# Sequence variants of a minibinder against a polyketide cyclase

The target was a polyketide cyclase from Actinomycetes.

Target sequence: MPDPTAHAQVHVNATPARVYALVSDLAGMASSAEEYSGGTWLDGATGPAVGARFKGRNRRGWRRWSTTSRVTDAQVERFAFEVKSFGLPVARWQYDIEPADGGCVLTESTWDLRPAWYRPITALGTGVGDRAAENQRNIEATLGRLKAAAEAG

Starting minibinder sequence: VFYFESDDPSDKRDRLRTLRALRRASARSLRRAAAAGGPQGERDAATMRAILEALRDEYEEEAR

Predicted complex (target, then binder):
Amino acid sequence: MPDPTAHAQVHVNATPARVYALVSDLAGMASSAEEYSGGTWLDGATGPAVGARFKGRNRRGWRRWSTTSRVTDAQVERFAFEVKSFGLPVARWQYDIEPADGGCVLTESTWDLRPAWYRPITALGTGVGDRAAENQRNIEATLGRLKAAAEAG
Amino acid sequence: VFYFESDDPSDKRDRLRTLRALRRASARSLRRAAAAGGPQGERDAATMRAILEALRDEYEEEAR
């Protein structure tokens, strides 16, 4: 795998299983993510499983956009999916959960997969000119909220 | 799929301006894909035509 476009990690004083349940919960992730505002499993899927697809809804100010994602990993050590828009690759998102003393280390990573000609279109549609910098800030904020949520229970 | 939601009338001008810019950028990309040709150029052009149709529909909805 090439280096992620953006990534960060945080130590979480909770079990790997609890953290996995949080990152793989489409409804619950809306409370932790910045742009993502909710999702719906597609084609009869009811939860995280390799090959399952979901529609993601996203917002930034008055801008809205939807994506379709396919889960590639659904295990305690990794929840990951590949995102498309209009059938075009957009990103891979990945959560890695590694056991550590007192809990686990949660790493969130993203890879920008957009074709070069699609980048200006998505920049106009989302209002984000520097997607890597925006994703880096969003990852850091999301990890902080996931840590707080995991440790509150 | 891009779509815009606001109850604030003051955003309408910005939404329409953004949709026009999106249509212009997509039209430029379509022309480049068509000029490049080949299987990849044809796939990109088909995608851009679908994007332009969706943006036209959204513009007409916003302009009402």
């Amino acid at each position: 795998m090439p280096d992620p476009t953006a990534h960060a990690q945080v130590h979480v004083n909770a079990t790997p299983a609890r953290v996995y349940a949080l990152v793989s919960d489409l409804a619950g992730m809306a409370s932790s993510a910045e742009e993502y505002s909710g999702g719906t499993w597609l084609d009869g899927a009811t939860g995280p499983a390799v090959g399952a697809r979901f529609k993601g809804r996203n917002r930034r100010g008055w801008r809205r956009w939807s994506t379709t994602s396919r889960v590639t990993d659904a295990q305690v050590e990794r929840f990951a999916f590949e995102v498309k828009s209009f059938g075009l690759p957009v990103a891979r998102w990945q959560y890695d959960i590694e056991p550590a003393d007192g809990g686990c280390v949660l790493t969130e990573s993203t890879w920008d997969l957009r074709p070069a000609w699609y980048r200006p279109i998505t920049a106009l549609g989302t209002g984000v000119g520097d997607r890597a910098a925006e994703n880096q800030r969003n990852i850091e904020a999301t990890l902080g909220r996931l840590k707080a949520a995991a440790e509150a229970g | 799929v891009f779509y815009f939601e606001s109850d604030d009338p003051s955003d309408k001008r910005d939404r329409l301006r953004t949709l026009r810019a999106l249509r212009r950028a997509s039209a430029r990309s379509l022309r480049r894909a068509a000029a490049a040709g080949g299987p990849q150029g044809e796939r990109d052009a088909a995608t851009m035509r679908a994007i332009l149709e969706a943006l036209r529909d959204e513009y007409e909805e916003e302009a009402r």

All structures and outcomes described here were computed from models of the binding interface, and none was measured.

1. Introduced into the binder, the mutation of aspartate 11 to glycine lowered the predicted affinity. In the starting design, which served as the first parent sequence, Asp11 lay in the first helix and rested against target Trp62. The variant could not be placed reliably on the target. Glycine has no side chain and tends to loosen helices, so either effect may have contributed. The parent sequence was kept.

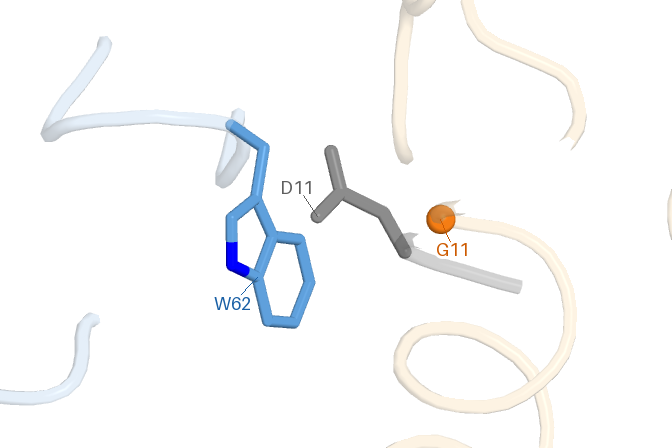
Aspartate 11 to glycine, with the old side chain in gray, the new residue in orange and target Trp62 in blue. Each close-up shows one of several predicted models, with close polar atoms joined by dashes; the discussion ignores those that don't recur across predictions.

2. Phenylalanine 4 to asparagine was classed as affinity-reducing in the prediction. From the binder's strand, Phe4 had packed against target Trp62 and Arg63, whereas the variant had no well-defined binding mode. A small polar amide was probably a poor substitute for a ring that could cover both an indole and part of an arginine. Phe4 was retained.

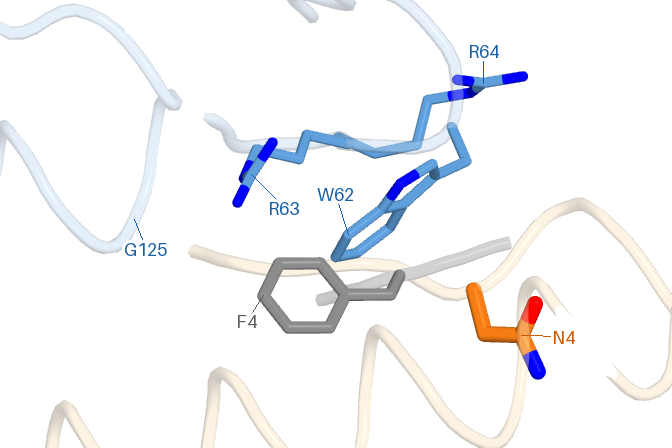
Phenylalanine 4 to asparagine, shown with target Trp62, Arg63, Arg64 and Gly125.

3. Tyrosine 3 to alanine was predicted to disfavor complex formation. Tyr3, also in the strand, had made a main-chain hydrogen bond with target Arg64 and lain against Arg64 and Trp65. The modelled placement of the variant was uncertain. Alanine can form the same backbone bond, which suggested that the strand also needed side-chain packing, and Tyr3 stayed.

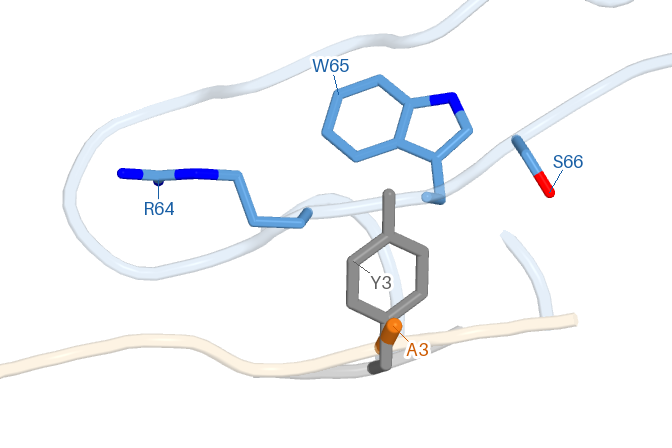
Tyrosine 3 to alanine, beside target Arg64, Trp65 and Ser66.

4. Serine 6 to isoleucine was strongly unfavorable for predicted binding. Ser6 sat in a binder loop and only grazed target Trp62, and no dependable complex emerged for the variant. So slight a contact did not explain so large a loss, although a bulky, branched residue may have altered the loop. The mutation was discarded.

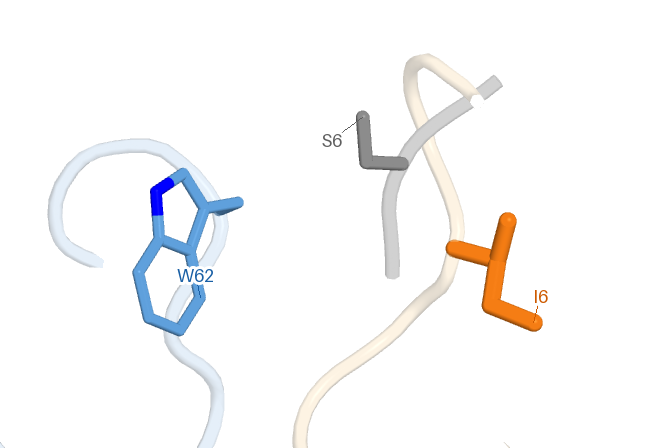
Serine 6 to isoleucine near target Trp62, with the variant laid onto the pose of the parent sequence.

5. Placed in the first helix, leucine 22 to phenylalanine compromised the computed affinity. Both side chains contacted target Ile121, Leu124 and Gly125, while binder Phe2 took over from Val1 against target Phe86. The rigid ring reached no new partner and may have fitted less comfortably against this target helix. The parent sequence was unchanged.

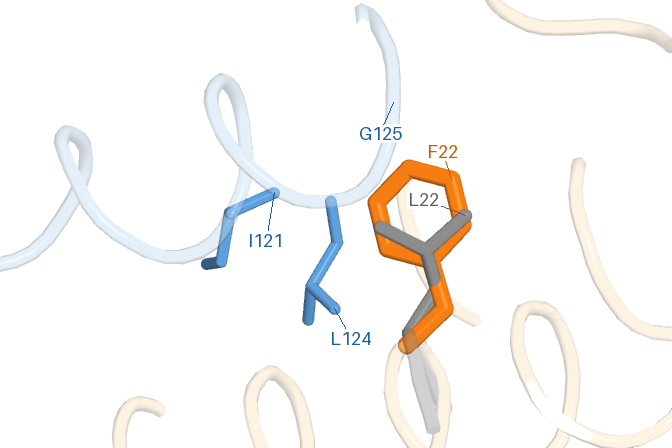
Leucine 22 to phenylalanine, with target Ile121, Leu124 and Gly125.

6. The prediction marked threonine 18 to isoleucine as affinity-reducing. Thr18, in the first helix, had leaned on target Trp62, and the variant could not be positioned with confidence. Both residues branch at the beta carbon, so the added bulk or the missing hydroxyl was a plausible cause. Threonine was kept.

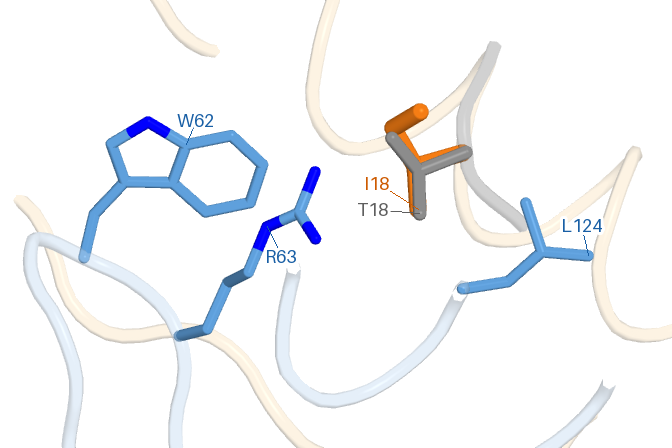
Threonine 18 to isoleucine, shown with target Trp62, Arg63 and Leu124.

7. Leucine 22 to methionine was predicted to favor complex formation strongly. Met22 kept the contacts with target Leu124 and Gly125 but gave up Ile121, as did binder Met48. Elsewhere, binder Asp14 came against target Trp62, and binder Ile51 against target Trp117. A flexible, unbranched chain may have let the helices settle in a way that neither leucine nor phenylalanine allowed. This variant became the parent sequence.

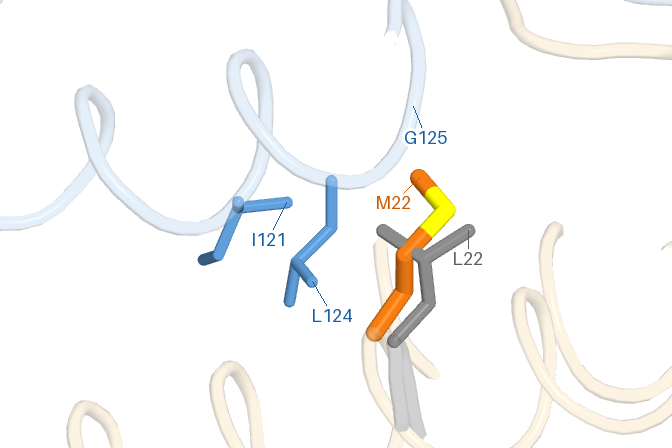
Leucine 22 to methionine, with target Ile121, Leu124 and Gly125.

8. Alanine 50 to valine together with isoleucine 51 to threonine was highly unfavorable for modelled binding. In the second helix, Ile51 had bridged target Phe86, Trp117 and Tyr118, but Thr51 merely brushed Phe86. Val50 lost the faint contact that Ala50 had made with the same ring. Withdrawing a hydrophobic group from the aromatic cluster was the likelier cause, though the trial did not separate the mutations. Neither was kept.

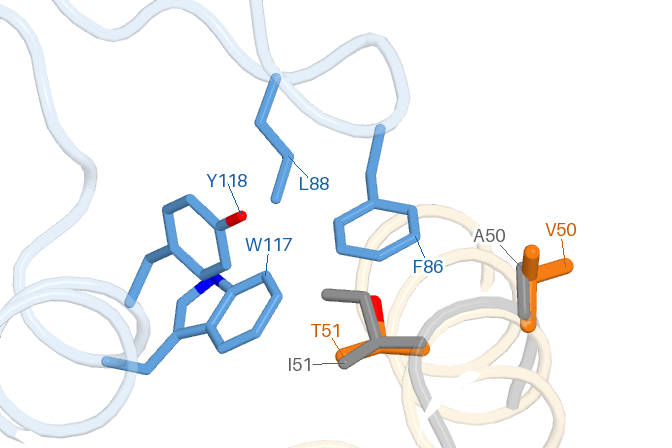
Isoleucine 51 to threonine and alanine 50 to valine, with target Phe86, Leu88, Trp117 and Tyr118.

9. Introduced into the second helix, aspartate 44 to tyrosine gave a much lower predicted affinity. Tyr44 packed against target Trp117, which Asp44 had only skimmed. Binder Ser29 also gained a hydrogen bond to the Trp117 backbone, and binder Met48 regained target Ile121. However, binder Thr47 and Ile51 both lost Trp117, so the new contacts apparently displaced more valuable ones. Aspartate was retained.

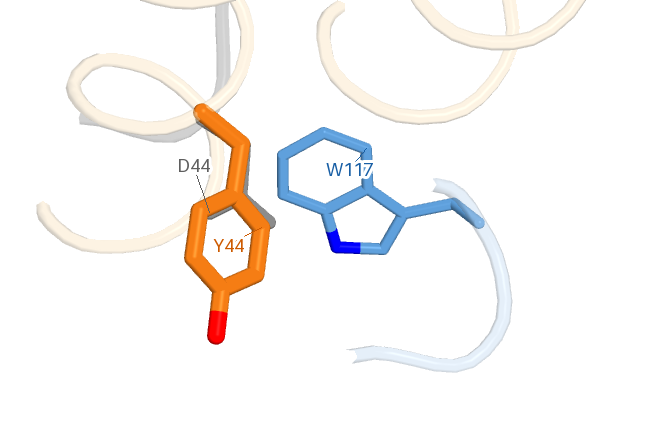
Aspartate 44 to tyrosine, beside target Trp117.

10. Aspartate 44 to leucine was computed to be affinity-reducing. Leucine also lay more fully against target Trp117 than aspartate had, while binder Ser29, Thr47 and Ile51 lost their packing on it. An aliphatic and an aromatic replacement had thus behaved similarly, suggesting that bulk here drew the tryptophan away from its other partners. The parent sequence stood.

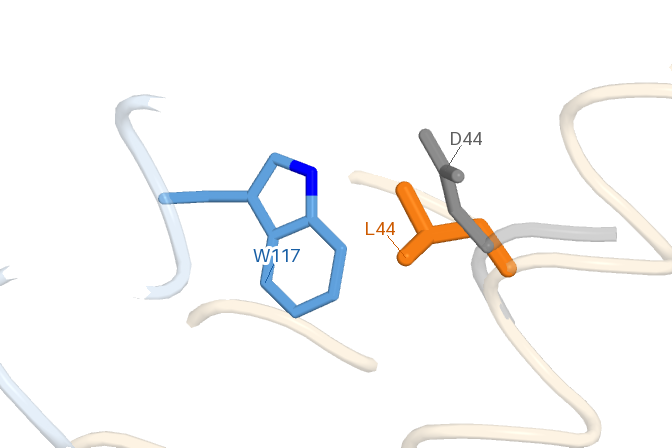
Aspartate 44 to leucine, beside target Trp117.

11. Alanine 25 to valine combined with alanine 54 to asparagine was expected to favor complex formation. In the first helix, Ala25 had scarcely reached target Ile121 and Leu124, whereas Val25 packed against Pro120 and Ile121. Asn54, in the second helix, preserved the contact with target Phe86. Binder Phe2 gained Phe86 and Ile121, and binder Ser29 lost its packing on target Trp117. Valine plausibly filled a hydrophobic gap, but neither mutation could be credited alone. Both entered the parent sequence.

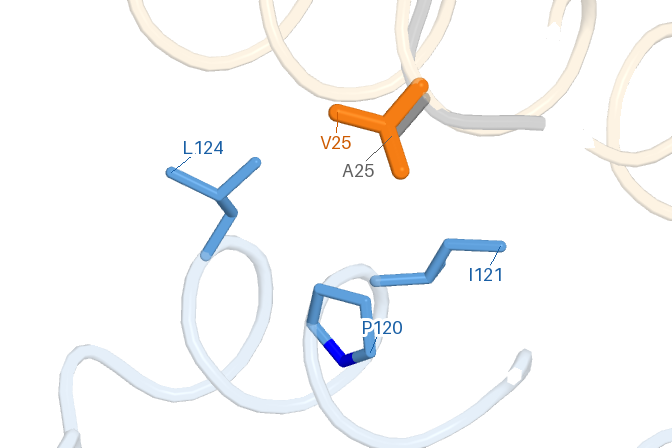
Alanine 25 to valine, with target Pro120, Ile121 and Leu124.

12. Alanine 50 to methionine was neutral for predicted binding. The longer side chain turned a marginal contact with target Phe86 into fuller packing. That ring already had several partners in the binder, which may be why another added little. The mutation was not carried forward.

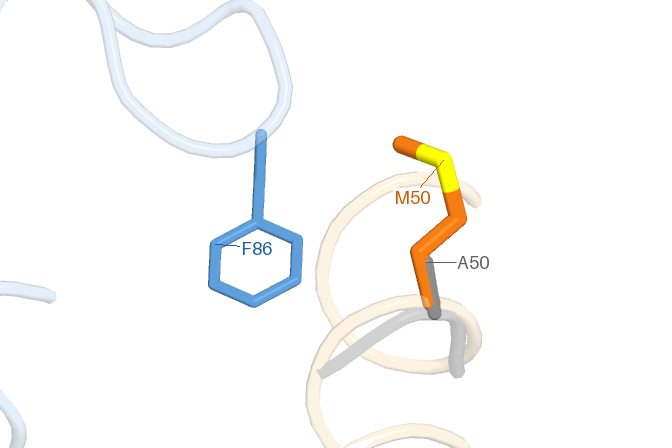
Alanine 50 to methionine, beside target Phe86.

13. Introduced together, tyrosine 3 to phenylalanine and threonine 47 to valine conserved the modelled affinity. Phe3 kept the backbone bond to target Arg64 and the packing against Arg64 and Trp65. In the second helix, Val47 met target Leu88 and Trp117 as threonine had. Each mutation removed a hydroxyl while largely preserving shape, so shape seemed to matter more at these sites. The parent sequence was kept.

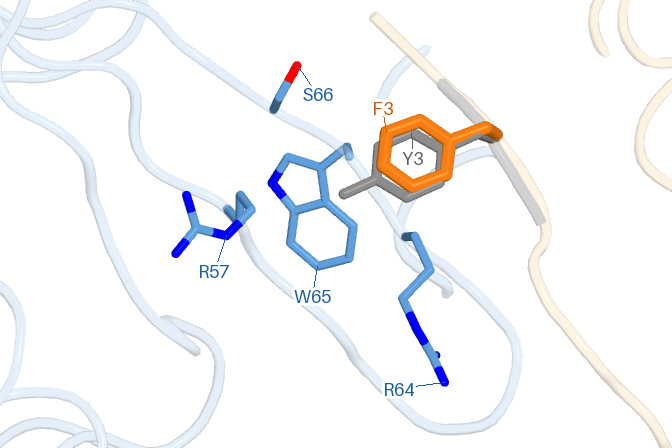
Tyrosine 3 to phenylalanine, with target Arg57, Arg64, Trp65 and Ser66.

14. Methionine 48 to leucine was classed as affinity-enhancing in the prediction. Both residues packed against target Trp117 from the second helix, but in the variant binder Asp44 also formed a hydrogen bond to that tryptophan. The shorter, branched leucine may have held the indole where the carboxylate could reach it. Leu48 was adopted into the parent sequence.

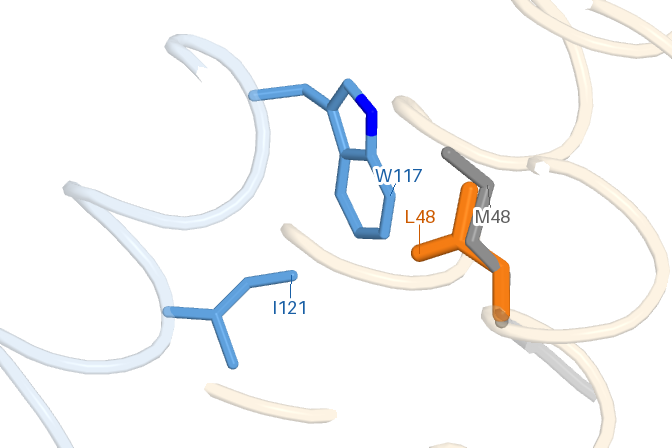
Methionine 48 to leucine, with target Trp117 and Ile121.

15. Valine 25 to isoleucine was predicted to leave complex formation essentially unaffected. Ile25 touched target Pro120 and Ile121 just as valine had, and contact with target Leu124 passed from binder Ala21 to Thr18. The site appeared to accept an extra carbon without profiting from it, and valine remained.

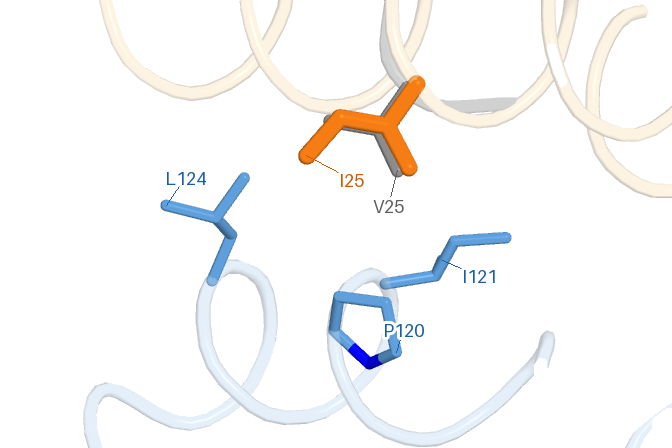
Valine 25 to isoleucine, with target Pro120, Ile121 and Leu124.

16. Alanine 21 to arginine was neutral for computed binding. This first-helix position rested on target Leu124 with either residue, although binder Val25 lost target Ile121 in the variant. Arginine could presumably pack through its aliphatic stem while directing its charge toward solvent. Ala21 was kept.

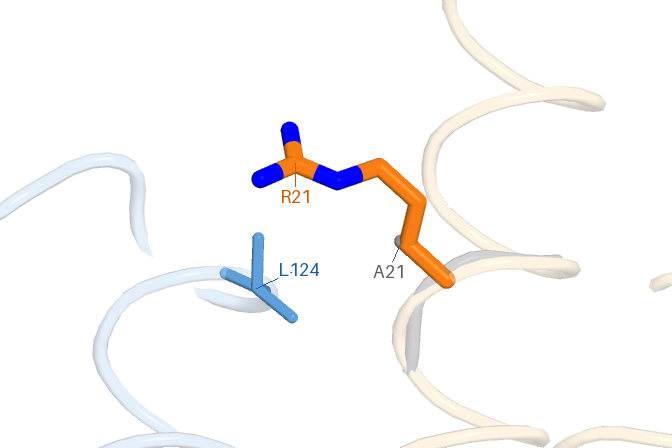
Alanine 21 to arginine, beside target Leu124.

17. Placed in the first helix, serine 29 to asparagine left the predicted affinity about the same. Ser29 had made only glancing contact with target Trp117, and Asn29 touched both Trp117 and Ile121 just as lightly. The position seemed too peripheral for an exchange of small polar residues to matter, and serine stayed.

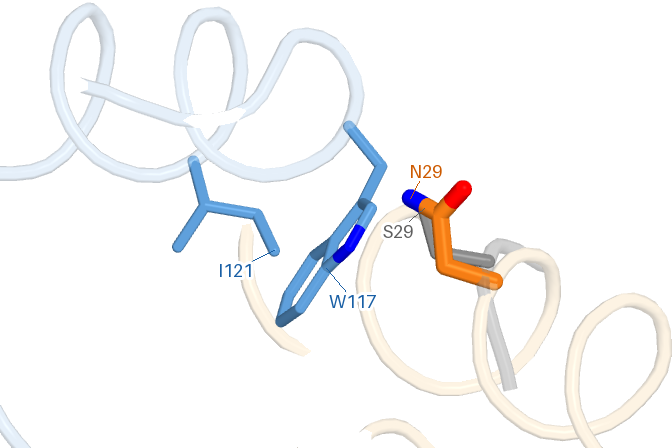
Serine 29 to asparagine, with target Trp117 and Ile121.

18. Valine 1 to glutamate with alanine 50 to leucine was computed to be affinity-neutral. At the start of the strand, Glu1 preserved the main-chain hydrogen bond to target Ser66 and the contact with target Phe86. Leu50, like alanine, hardly reached Phe86. A backbone bond requires no particular side chain, which may explain the tolerance at position 1. Neither mutation was adopted.

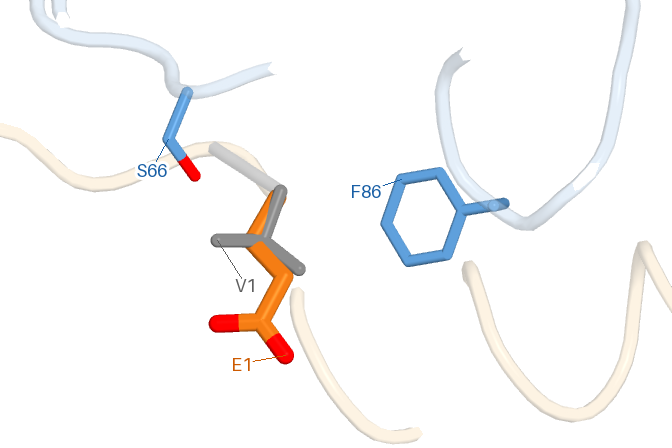
Valine 1 to glutamate, with target Ser66 and Phe86.

19. Serine 26 to leucine with aspartate 44 to isoleucine was predicted to disfavor complex formation strongly. In the first helix, Leu26 packed against target Ile121, which serine had only grazed. Ile44 still lay against target Trp117 but could not supply the hydrogen bond of aspartate, and binder Ile51 lost its contact with that ring. This resembled the earlier mutations at position 44, although a contribution from Leu26 could not be excluded. Both mutations were discarded.

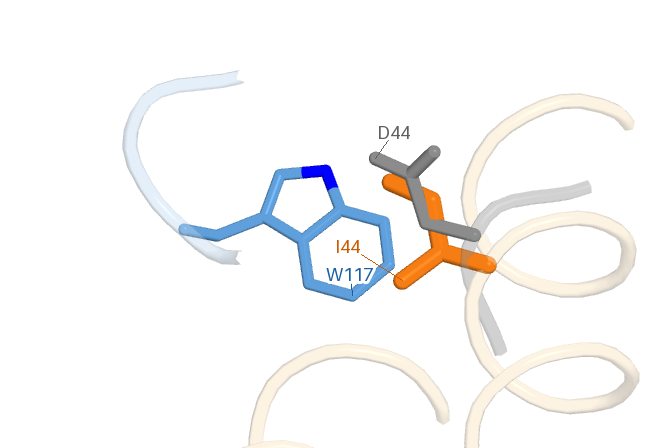
Aspartate 44 to isoleucine, beside target Trp117.

The best design overall was the variant from trial 14, which carried leucine 22 to methionine, alanine 25 to valine, methionine 48 to leucine and alanine 54 to asparagine. Its predicted binding was far better than that of the starting design, and its interface was modelled with confidence.

Final sequence: VFYFESDDPSDKRDRLRTLRAMRRVSARSLRRAAAAGGPQGERDAATLRAILENLRDEYEEEAR

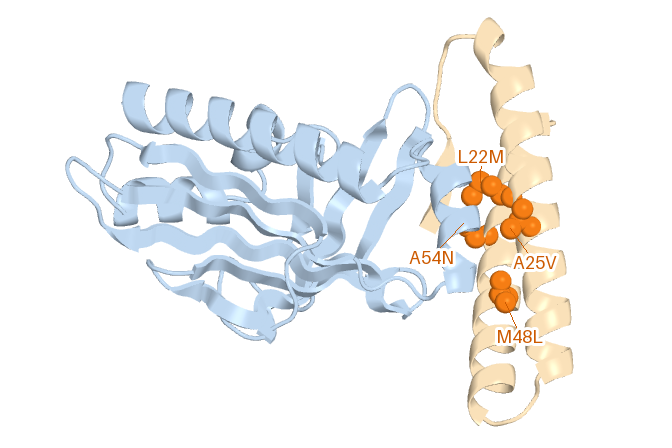
The final complex, with the target in pale blue, the binder in pale orange and the side chains that differ from the start as orange spheres.

Against this target, the predictions favored a binder strand whose positions 1 and 3 paired through the backbone with target Ser66 and Arg64. That strand carried Phe2 against target Trp65, Phe86 and the nearby helix, an aromatic ring at position 3, and Phe4 against target Trp62 and Arg63. Binder Asp11, Asp14, Arg15 and Thr18 completed the surroundings of Trp62.

Facing the target helix from Pro120 to Gly125, the models preferred a flexible methionine at binder position 22 and accepted valine or isoleucine at position 25. Around target Trp117, they favored aspartate at binder position 44, threonine or valine at 47, leucine at 48 and isoleucine at 51, which also reached target Phe86 and Tyr118. Binder positions 1, 21, 29 and 50 tolerated some substitutions without gain.

The predictions argued against removing the rings at binder positions 3 and 4, and against glycine at 11, isoleucine at 6 or 18, and phenylalanine at 22. A small polar residue at 51 was probably harmful as well, though it was tested only in a pair. Every variant with a bulky hydrophobic residue at position 44 fared worse, and each lost the packing between binder Ile51 and target Trp117.